# Designing a minibinder for a bacterial hydrogenase maturation protease

Target sequence: MLIVGLGNILLKDEGIGVHIAKELQKQNLPGNVEVIDGGTAGLDVLLSAIDVDKLVIIDAFRAGKKPGNIYKISLNNKQKDRLIQIFSQETISKISLHQVGLLDALSIAEKINIAPEEIVIIGVEPAEIDCGLELTEPVMRKVPQIISKVLEEIKDAIHTK

Starting binder: SEYERALRELRELEDALRDPEEREIVRFMIELLQRAHRNFPREVLRRIAEKLAKARREIKARQ

Here is the predicted structure of the unmutated complex.
Amino acid sequence: MLIVGLGNILLKDEGIGVHIAKELQKQNLPGNVEVIDGGTAGLDVLLSAIDVDKLVIIDAFRAGKKPGNIYKISLNNKQKDRLIQIFSQETISKISLHQVGLLDALSIAEKINIAPEEIVIIGVEPAEIDCGLELTEPVMRKVPQIISKVLEEIKDAIHTK
Amino acid sequence: SEYERALRELRELEDALRDPEEREIVRFMIELLQRAHRNFPREVLRRIAEKLAKARREIKARQ
């Protein structure tokens, strides 16, 4: 299982995925779980992504809800249009540019059966995306809940055979 | 080496593919592997090579 945090830590809440990845790296995780700080170079994790059966992506995701809202989108290889439905033209402007390239690459990899069997996107609604090194308070308060959501995916991976 | 095996499997997968976008992704993975293979444990490279070989066999069976 691979967990990838994406985002730019120089832009307040846009860095939430990286902040969560760094917190998870401090924890004792099962030996079959790897956590990567993917930063803004999400496509560079493509080789690591094809090594695993389950990929969890953590990133900022603006869908017009309350700041700090946590989204979960679960995809598996049995869902034909799973990745295309996430990236409608109207949604692209709301998604971090860093994950668009990776998800496009994974949709192509799925056509040739090298994509992970399960892809989970954990998105966090930002309050602000501006120059700054700190998460906003609404997003910071949700950090324990975001971590809990990611840890649930580790437990599910252990039970899935 | 497991690096050389993984690189060979990527090249053979590229050769088996006809779709330009699929070939481009595999070509990008070749470049990634050449640049960063030392960051990968040998066991990871072995699993990647095995997954790529399986994918190549499945593509040929469908064509």

Every structure and binding outcome here is a computational prediction, not a measurement.

## Design 1

Q: The binder's M29 rests on the target's L46, L47 and I114, and its I59 on I112, while its E21 and A55 only graze the target. What happens to predicted binding with E21D+M29L+A55G+I59V?

A: It gets much weaker, and no reliable pose emerges. Smaller side chains and a helix-loosening glycine may contribute, but no single edit can be blamed.

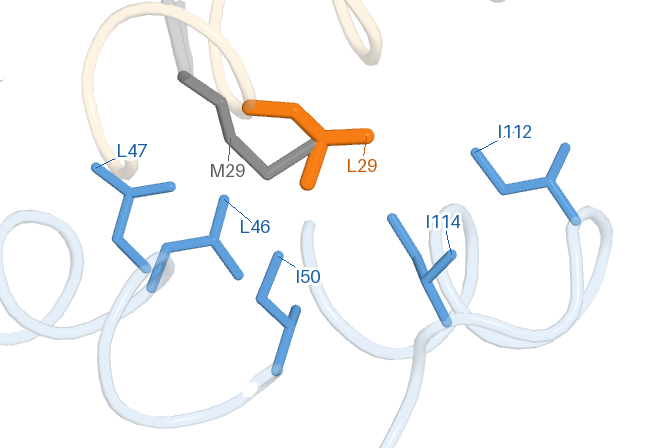
M29L overlaid on the earlier pose near target L46, L47 and I114, with the old side chain gray, the new one orange and target residues blue. Dashes in these pictures mark polar contacts in a single prediction; a bond that most other predictions lack is treated as absent in the text.

## Design 2

Q: The binder's E22 lies against target I108 and I112, and its K51 touches target I114 and hydrogen-bonds to the I50 backbone. Its E21 and R62 make only glancing contact. True or false: E21I+E22R+K51R+R62H is predicted to outperform the working design.

A: False, it falls far behind, without a dependable pose. The charge reversal at 22 is one suspect among several.

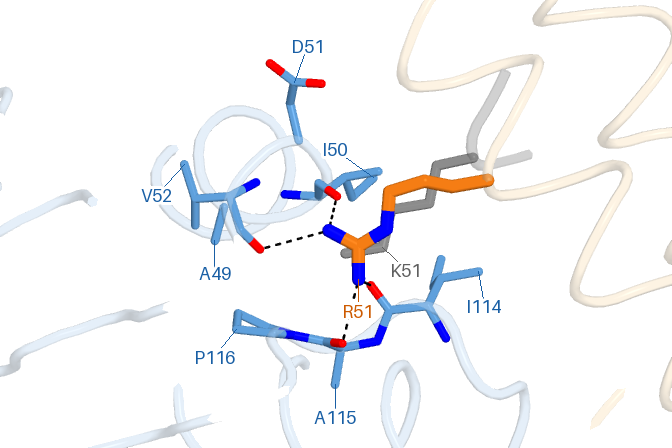
K51R beside target I50, D51 and I114.

## Design 3

Q: The binder's M29 covers target L46, L47 and I114, and its L32 touches D44 and L47. Its R35 forms a salt bridge with target D44, and its E58 a hydrogen bond with N113. Does M29L+L32R+R35N+E58H improve predicted binding, or is it a liability?

A: It improves binding and becomes the working design. Binder R32 takes over the D44 bridge as N35 loses steady contact. Binder L29 meets target L46, L47 and I50, H58 leans on N113, and K51 gains a bridge to target D53. The credit belongs to the edits as a group.

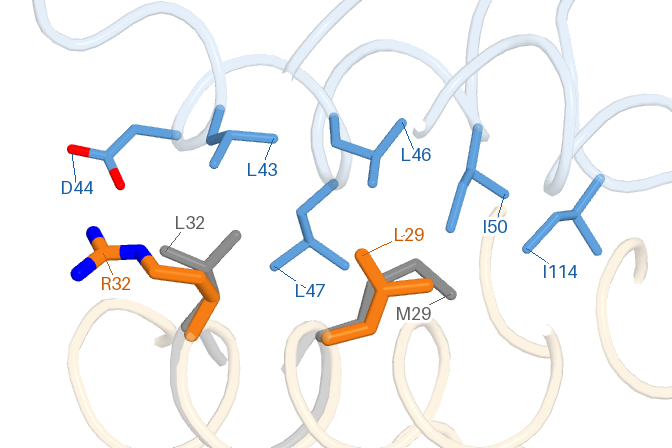
M29L and L32R near target D44, L46, L47 and I50.

## Design 4

Q: The binder's R32 now pairs with target D44. Is R32Q bad news for predicted binding?

A: No, neither good nor bad, so R32 stays. Glutamine nestles against target D44 and L47, which may offset the lost salt bridge. Binder K51 also loses its bridge to target D53, suggesting that neither charge pair is essential.

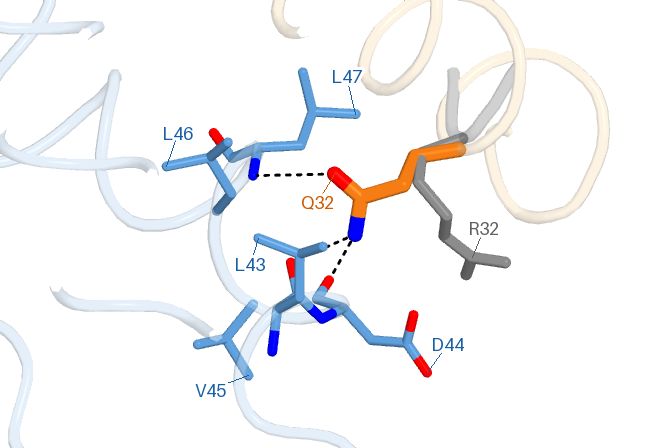
R32Q beside target D44 and L47.

## Design 5

Q: The binder's E22, on its second helix, lies against target I108 and I112. If we make E22Y, do we lose predicted affinity?

A: Yes, it falls steeply, and no convincing pose remains. Tyrosine might seem suited to isoleucine neighbors, but its rigid ring may not fit where the flexible glutamate does.

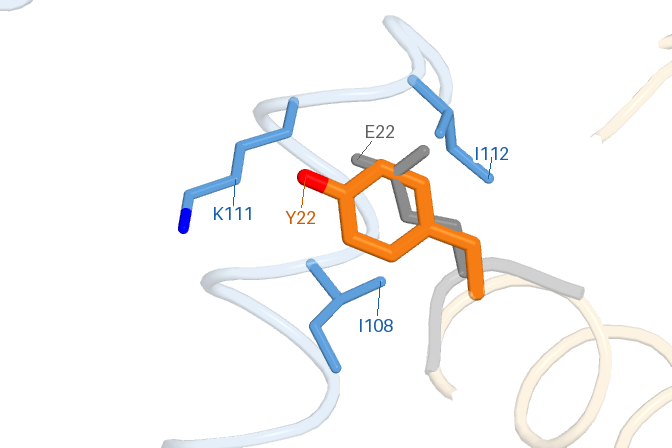
E22Y near target I108, K111 and I112.

## Design 6

Q: The binder's L33 sits on target L47. What happens to modelled binding if we go with L33K?

A: It gets far weaker, with no trustworthy pose. Placing a charge against this hydrophobic patch probably costs the lysine its water without supplying a partner.

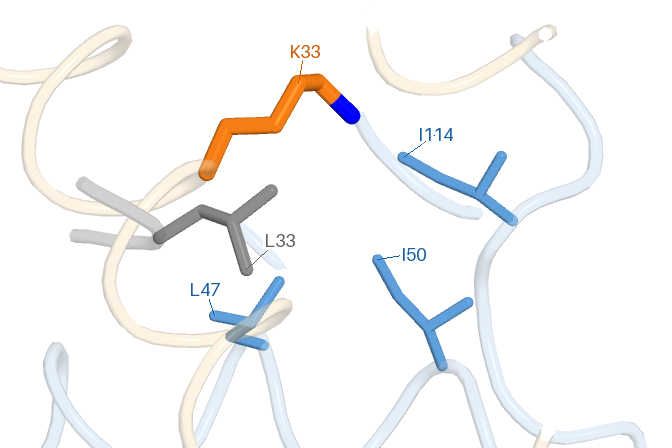
L33K overlaid on the earlier pose near target L47, I50 and I114.

## Design 7

Q: The binder's F28 covers target L43 and L46. True or false: the F28R variant is expected to bind better than the working design.

A: False, it underperforms. Arginine keeps the contact with target L43 but loses L46. An aromatic ring is probably a better cover for these leucines than a charged chain.

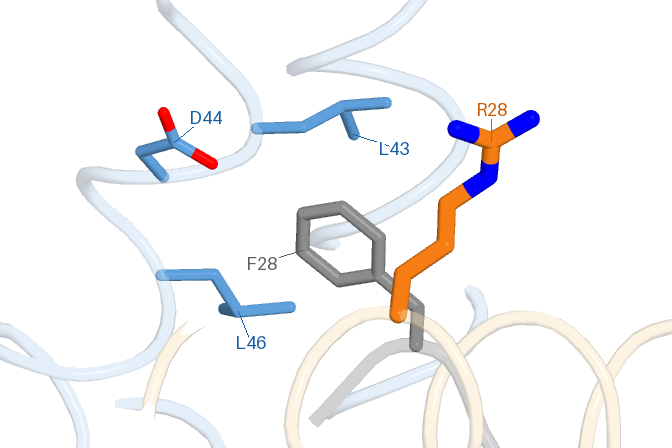
F28R near target L43, D44 and L46.

## Design 8

Q: The binder's I25 meets A105 and I108 on a target helix. In the prediction, is I25L an improvement or a liability?

A: It is an improvement, and it joins the working design. Leucine keeps target I108 and trades A105 for A109. It branches farther from the backbone and favors helices more than isoleucine does, so both fit and helix stability may benefit.

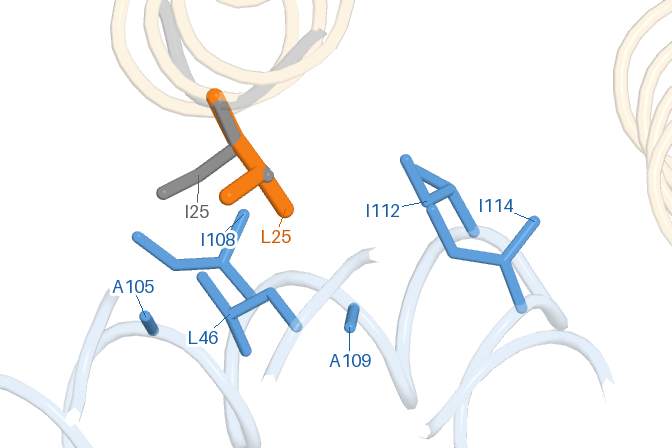
I25L among target A105, I108 and A109.

## Design 9

Q: From a loop, the binder's F40 touches target L47 and S48. Is F40M bad news for computed binding?

A: No, it makes little difference, and F40 is retained. Methionine lets go of target S48 but still reaches L47, so a flexible hydrophobic chain appears sufficient here.

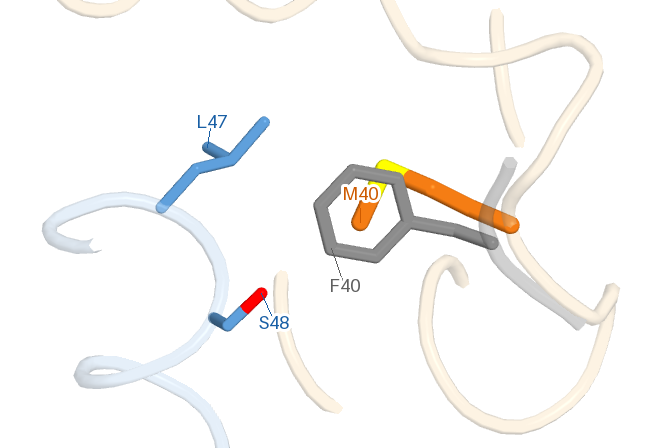
F40M beside target L47 and S48.

## Design 10

Q: The binder's E21 just brushes target I108. If we make E21L, does predicted affinity drop?

A: No, it holds about level, and the edit is not adopted. Leucine also only skims target I108, probably burying too little surface to matter.

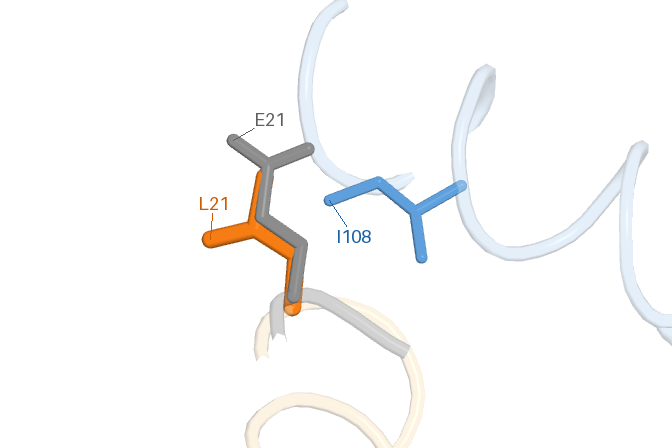
E21L next to target I108.

## Design 11

Q: The binder's V44, on its third helix, touches target D51. What happens to predicted binding with V44K?

A: It improves, and K44 is carried forward. Lysine forms salt bridges with target E34 and D51 and hydrogen-bonds to the S48 backbone. Its length and charge seem well matched to this acidic spot. Elsewhere, binder L52 gains target I50 and A55 gains N113, while F28 loses L46 and K51 loses its backbone bond to I50.

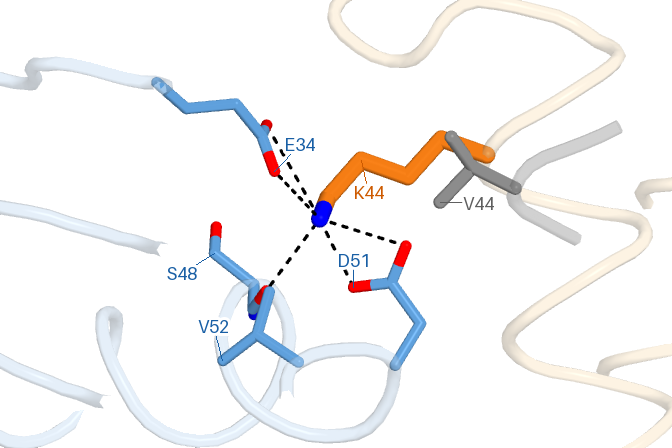
V44K among target E34, S48 and D51.

## Design 12

Q: The binder's K44 links target E34, D51 and the S48 backbone. True or false: K44Y would beat the working design in predicted binding.

A: False, it does worse. Tyrosine hydrogen-bonds to the backbone of target L47 and S48, but the salt bridges vanish, as do contacts made by binder I48, L52 and A55. Neutral hydrogen bonds apparently cannot replace the charge pairing.

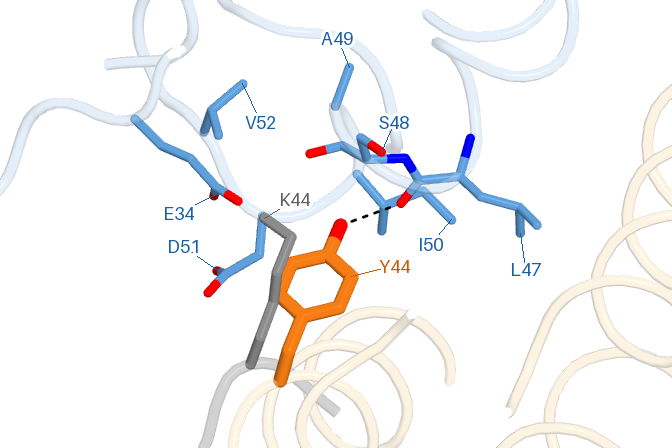
K44Y near target E34, L47, S48 and D51.

## Design 13

Q: The binder's L33 still rests on target L47. Does L33I help modelled binding, or hurt it?

A: Neither; it is neutral, so L33 remains. Isoleucine makes the same contact. Taken with L33K, this suggests that hydrophobic character matters more here than exact branching.

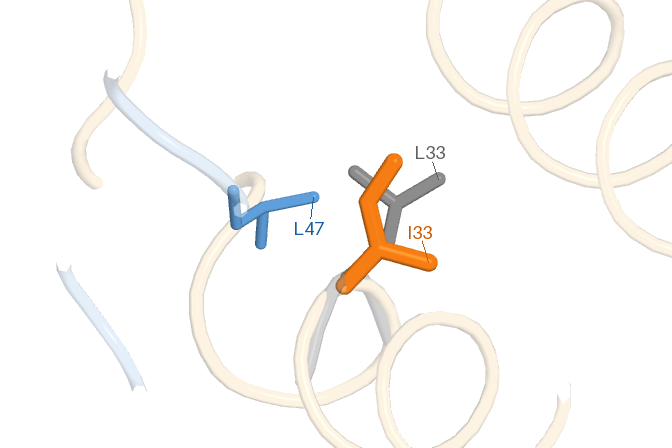
L33I against target L47.

## Design 14

Q: The binder's small A55 lies against target N113. Is A55H bad news for predicted binding?

A: Yes, very bad news. Histidine touches target I112, N113 and I114 and hydrogen-bonds to the I112 backbone, but binder H58 and I59 lose their contacts. The larger ring may prop the helix end away from the target.

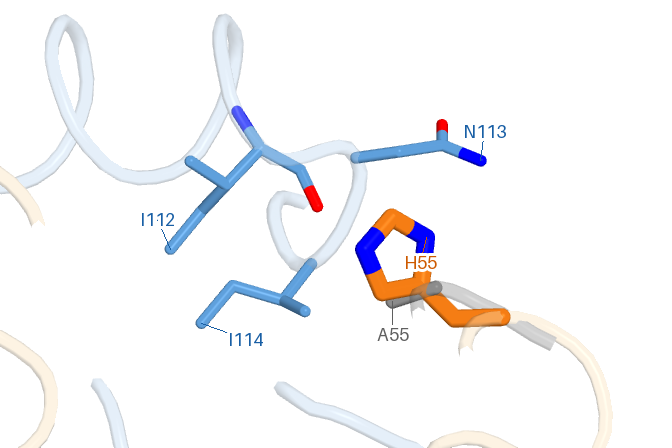
A55H beside target I112, N113 and I114.

## Design 15

Q: The binder's L25 touches target I108 and A109, its K44 bridges E34 and D51, its K51 touches I50, and its A55 meets N113. Do we lose expected affinity with L25Q+K44T+K51Q+A55L?

A: Yes, it drops sharply, leaving no credible pose. Added polarity at 25, lost charge at 44 and extra bulk at 55 are plausible causes that this design cannot separate.

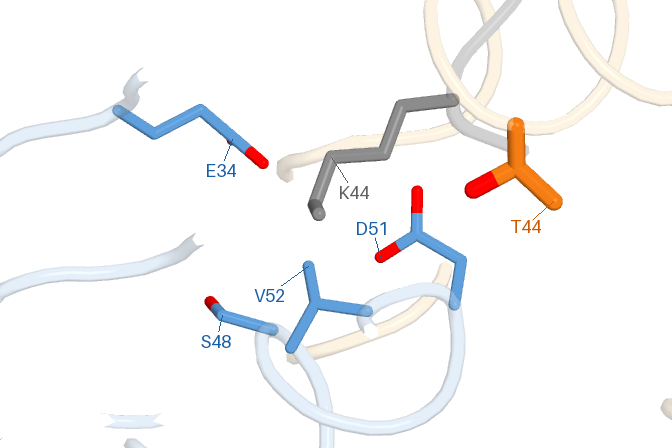
K44T overlaid on the earlier pose near target E34, S48 and D51.

## Design 16

Q: The binder's E21 and L25 both contact target I108, with L25 also on A109, and its K51 and L52 rest on target I50. What happens to predicted binding with E21M+L25K+K51F+L52V?

A: It weakens greatly, and the pose becomes uncertain. Lysine at 25 would put a charge among nonpolar target residues, though the other edits may share the blame.

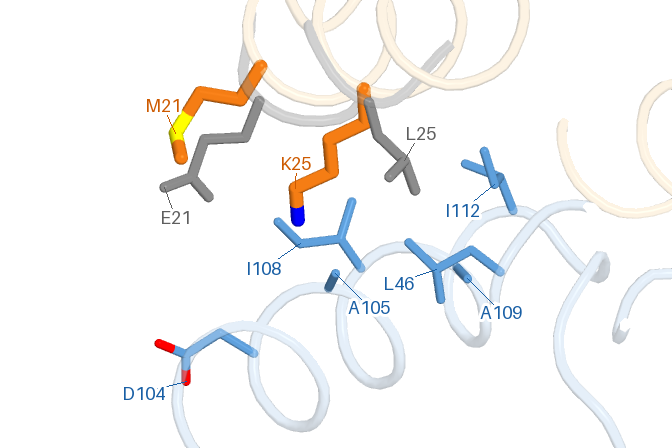
L25K and E21M overlaid on the earlier pose near target A105, I108 and A109.

## Design 17

Q: Near the binder's C-terminus, I59 sits on target I112. True or false: I59W is predicted to outperform the working design.

A: False, the two roughly tie, and I59 stays. Tryptophan keeps target I112 and hydrogen-bonds to its backbone. Binder K51 regains its bond to the target's I50 backbone, but H58 loses N113, so the changes may cancel.

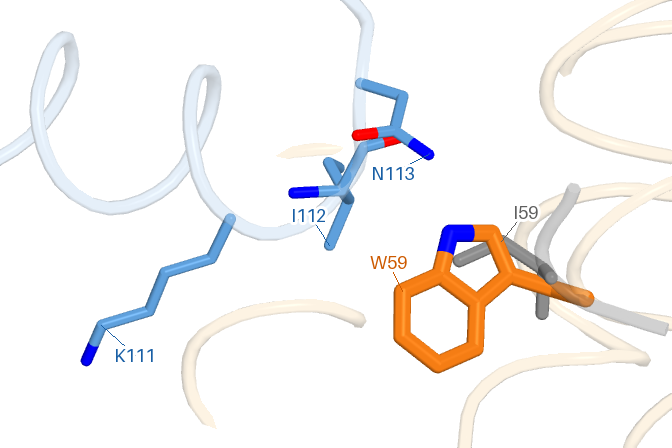
I59W near target K111, I112 and N113.

## Design 18

Q: The binder's L13 and V26 graze target I112, its L25 touches I108 and A109, and its F40 rests on L47. Does L13I+L25F+V26I+F40W improve predicted binding, or is it a liability?

A: It is a liability. Binder F25 spreads from target L46 to I112 and I114, I26 meets I112, W40 adds S48, and H37 reaches D44 and L47. However, binder L17, L29 and L33 lose hydrophobic contacts, and I13 has no steady partner. The added bulk may displace existing packing, though no edit is tested alone.

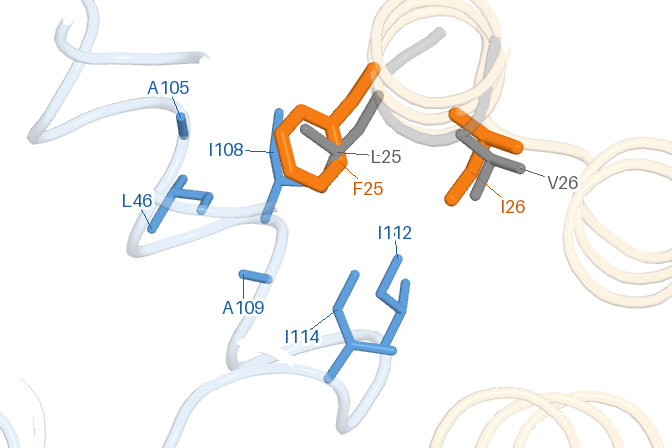
L25F and V26I near target L46, A105, I108, A109, I112 and I114.

## The final design

Design 11 is the best overall, carrying I25L+M29L+L32R+R35N+V44K+E58H. It has a confidently modelled interface and is predicted to bind far better than the starting binder.

Final sequence: SEYERALRELRELEDALRDPEERELVRFLIERLQNAHRNFPREKLRRIAEKLAKARRHIKARQ

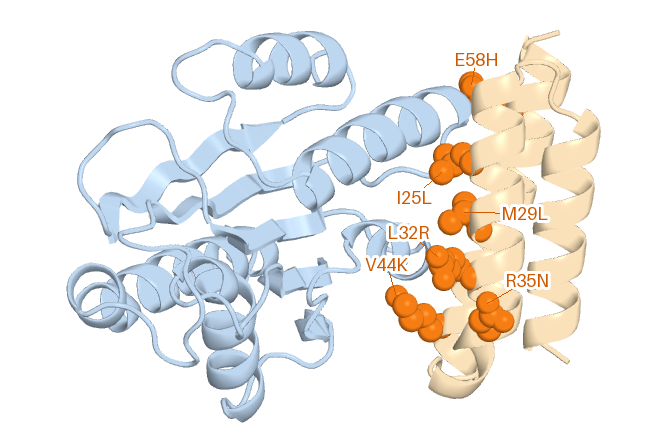
The final complex, with the target pale blue, the binder pale orange and side chains that differ from the start as orange spheres.

## What this target wants

The predictions favor hydrophobic side chains from the binder's second helix against two target helices: leucine at 25 for I108 and A109, phenylalanine at 28 for L43, leucine at 29 for L46 and L47, and leucine or isoleucine at 33 for L47. Binder I48 and L52 extend this packing to target I50, and L17 and I59 cover I112.

At the target's acidic edge, they favor lysine at binder position 44, pairing with E34 and D51, alongside the binder's R47, which also bridges D51. Arginine and glutamine serve about equally at binder position 32, facing target D44, and positions 21, 40 and 59 tolerate the single replacements tried.

They argue against positive charge at binder positions 28 and 33, tyrosine at 22 or 44, and histidine in place of the small A55. Extra bulk is not favored where its new contacts come at the cost of the packing around it.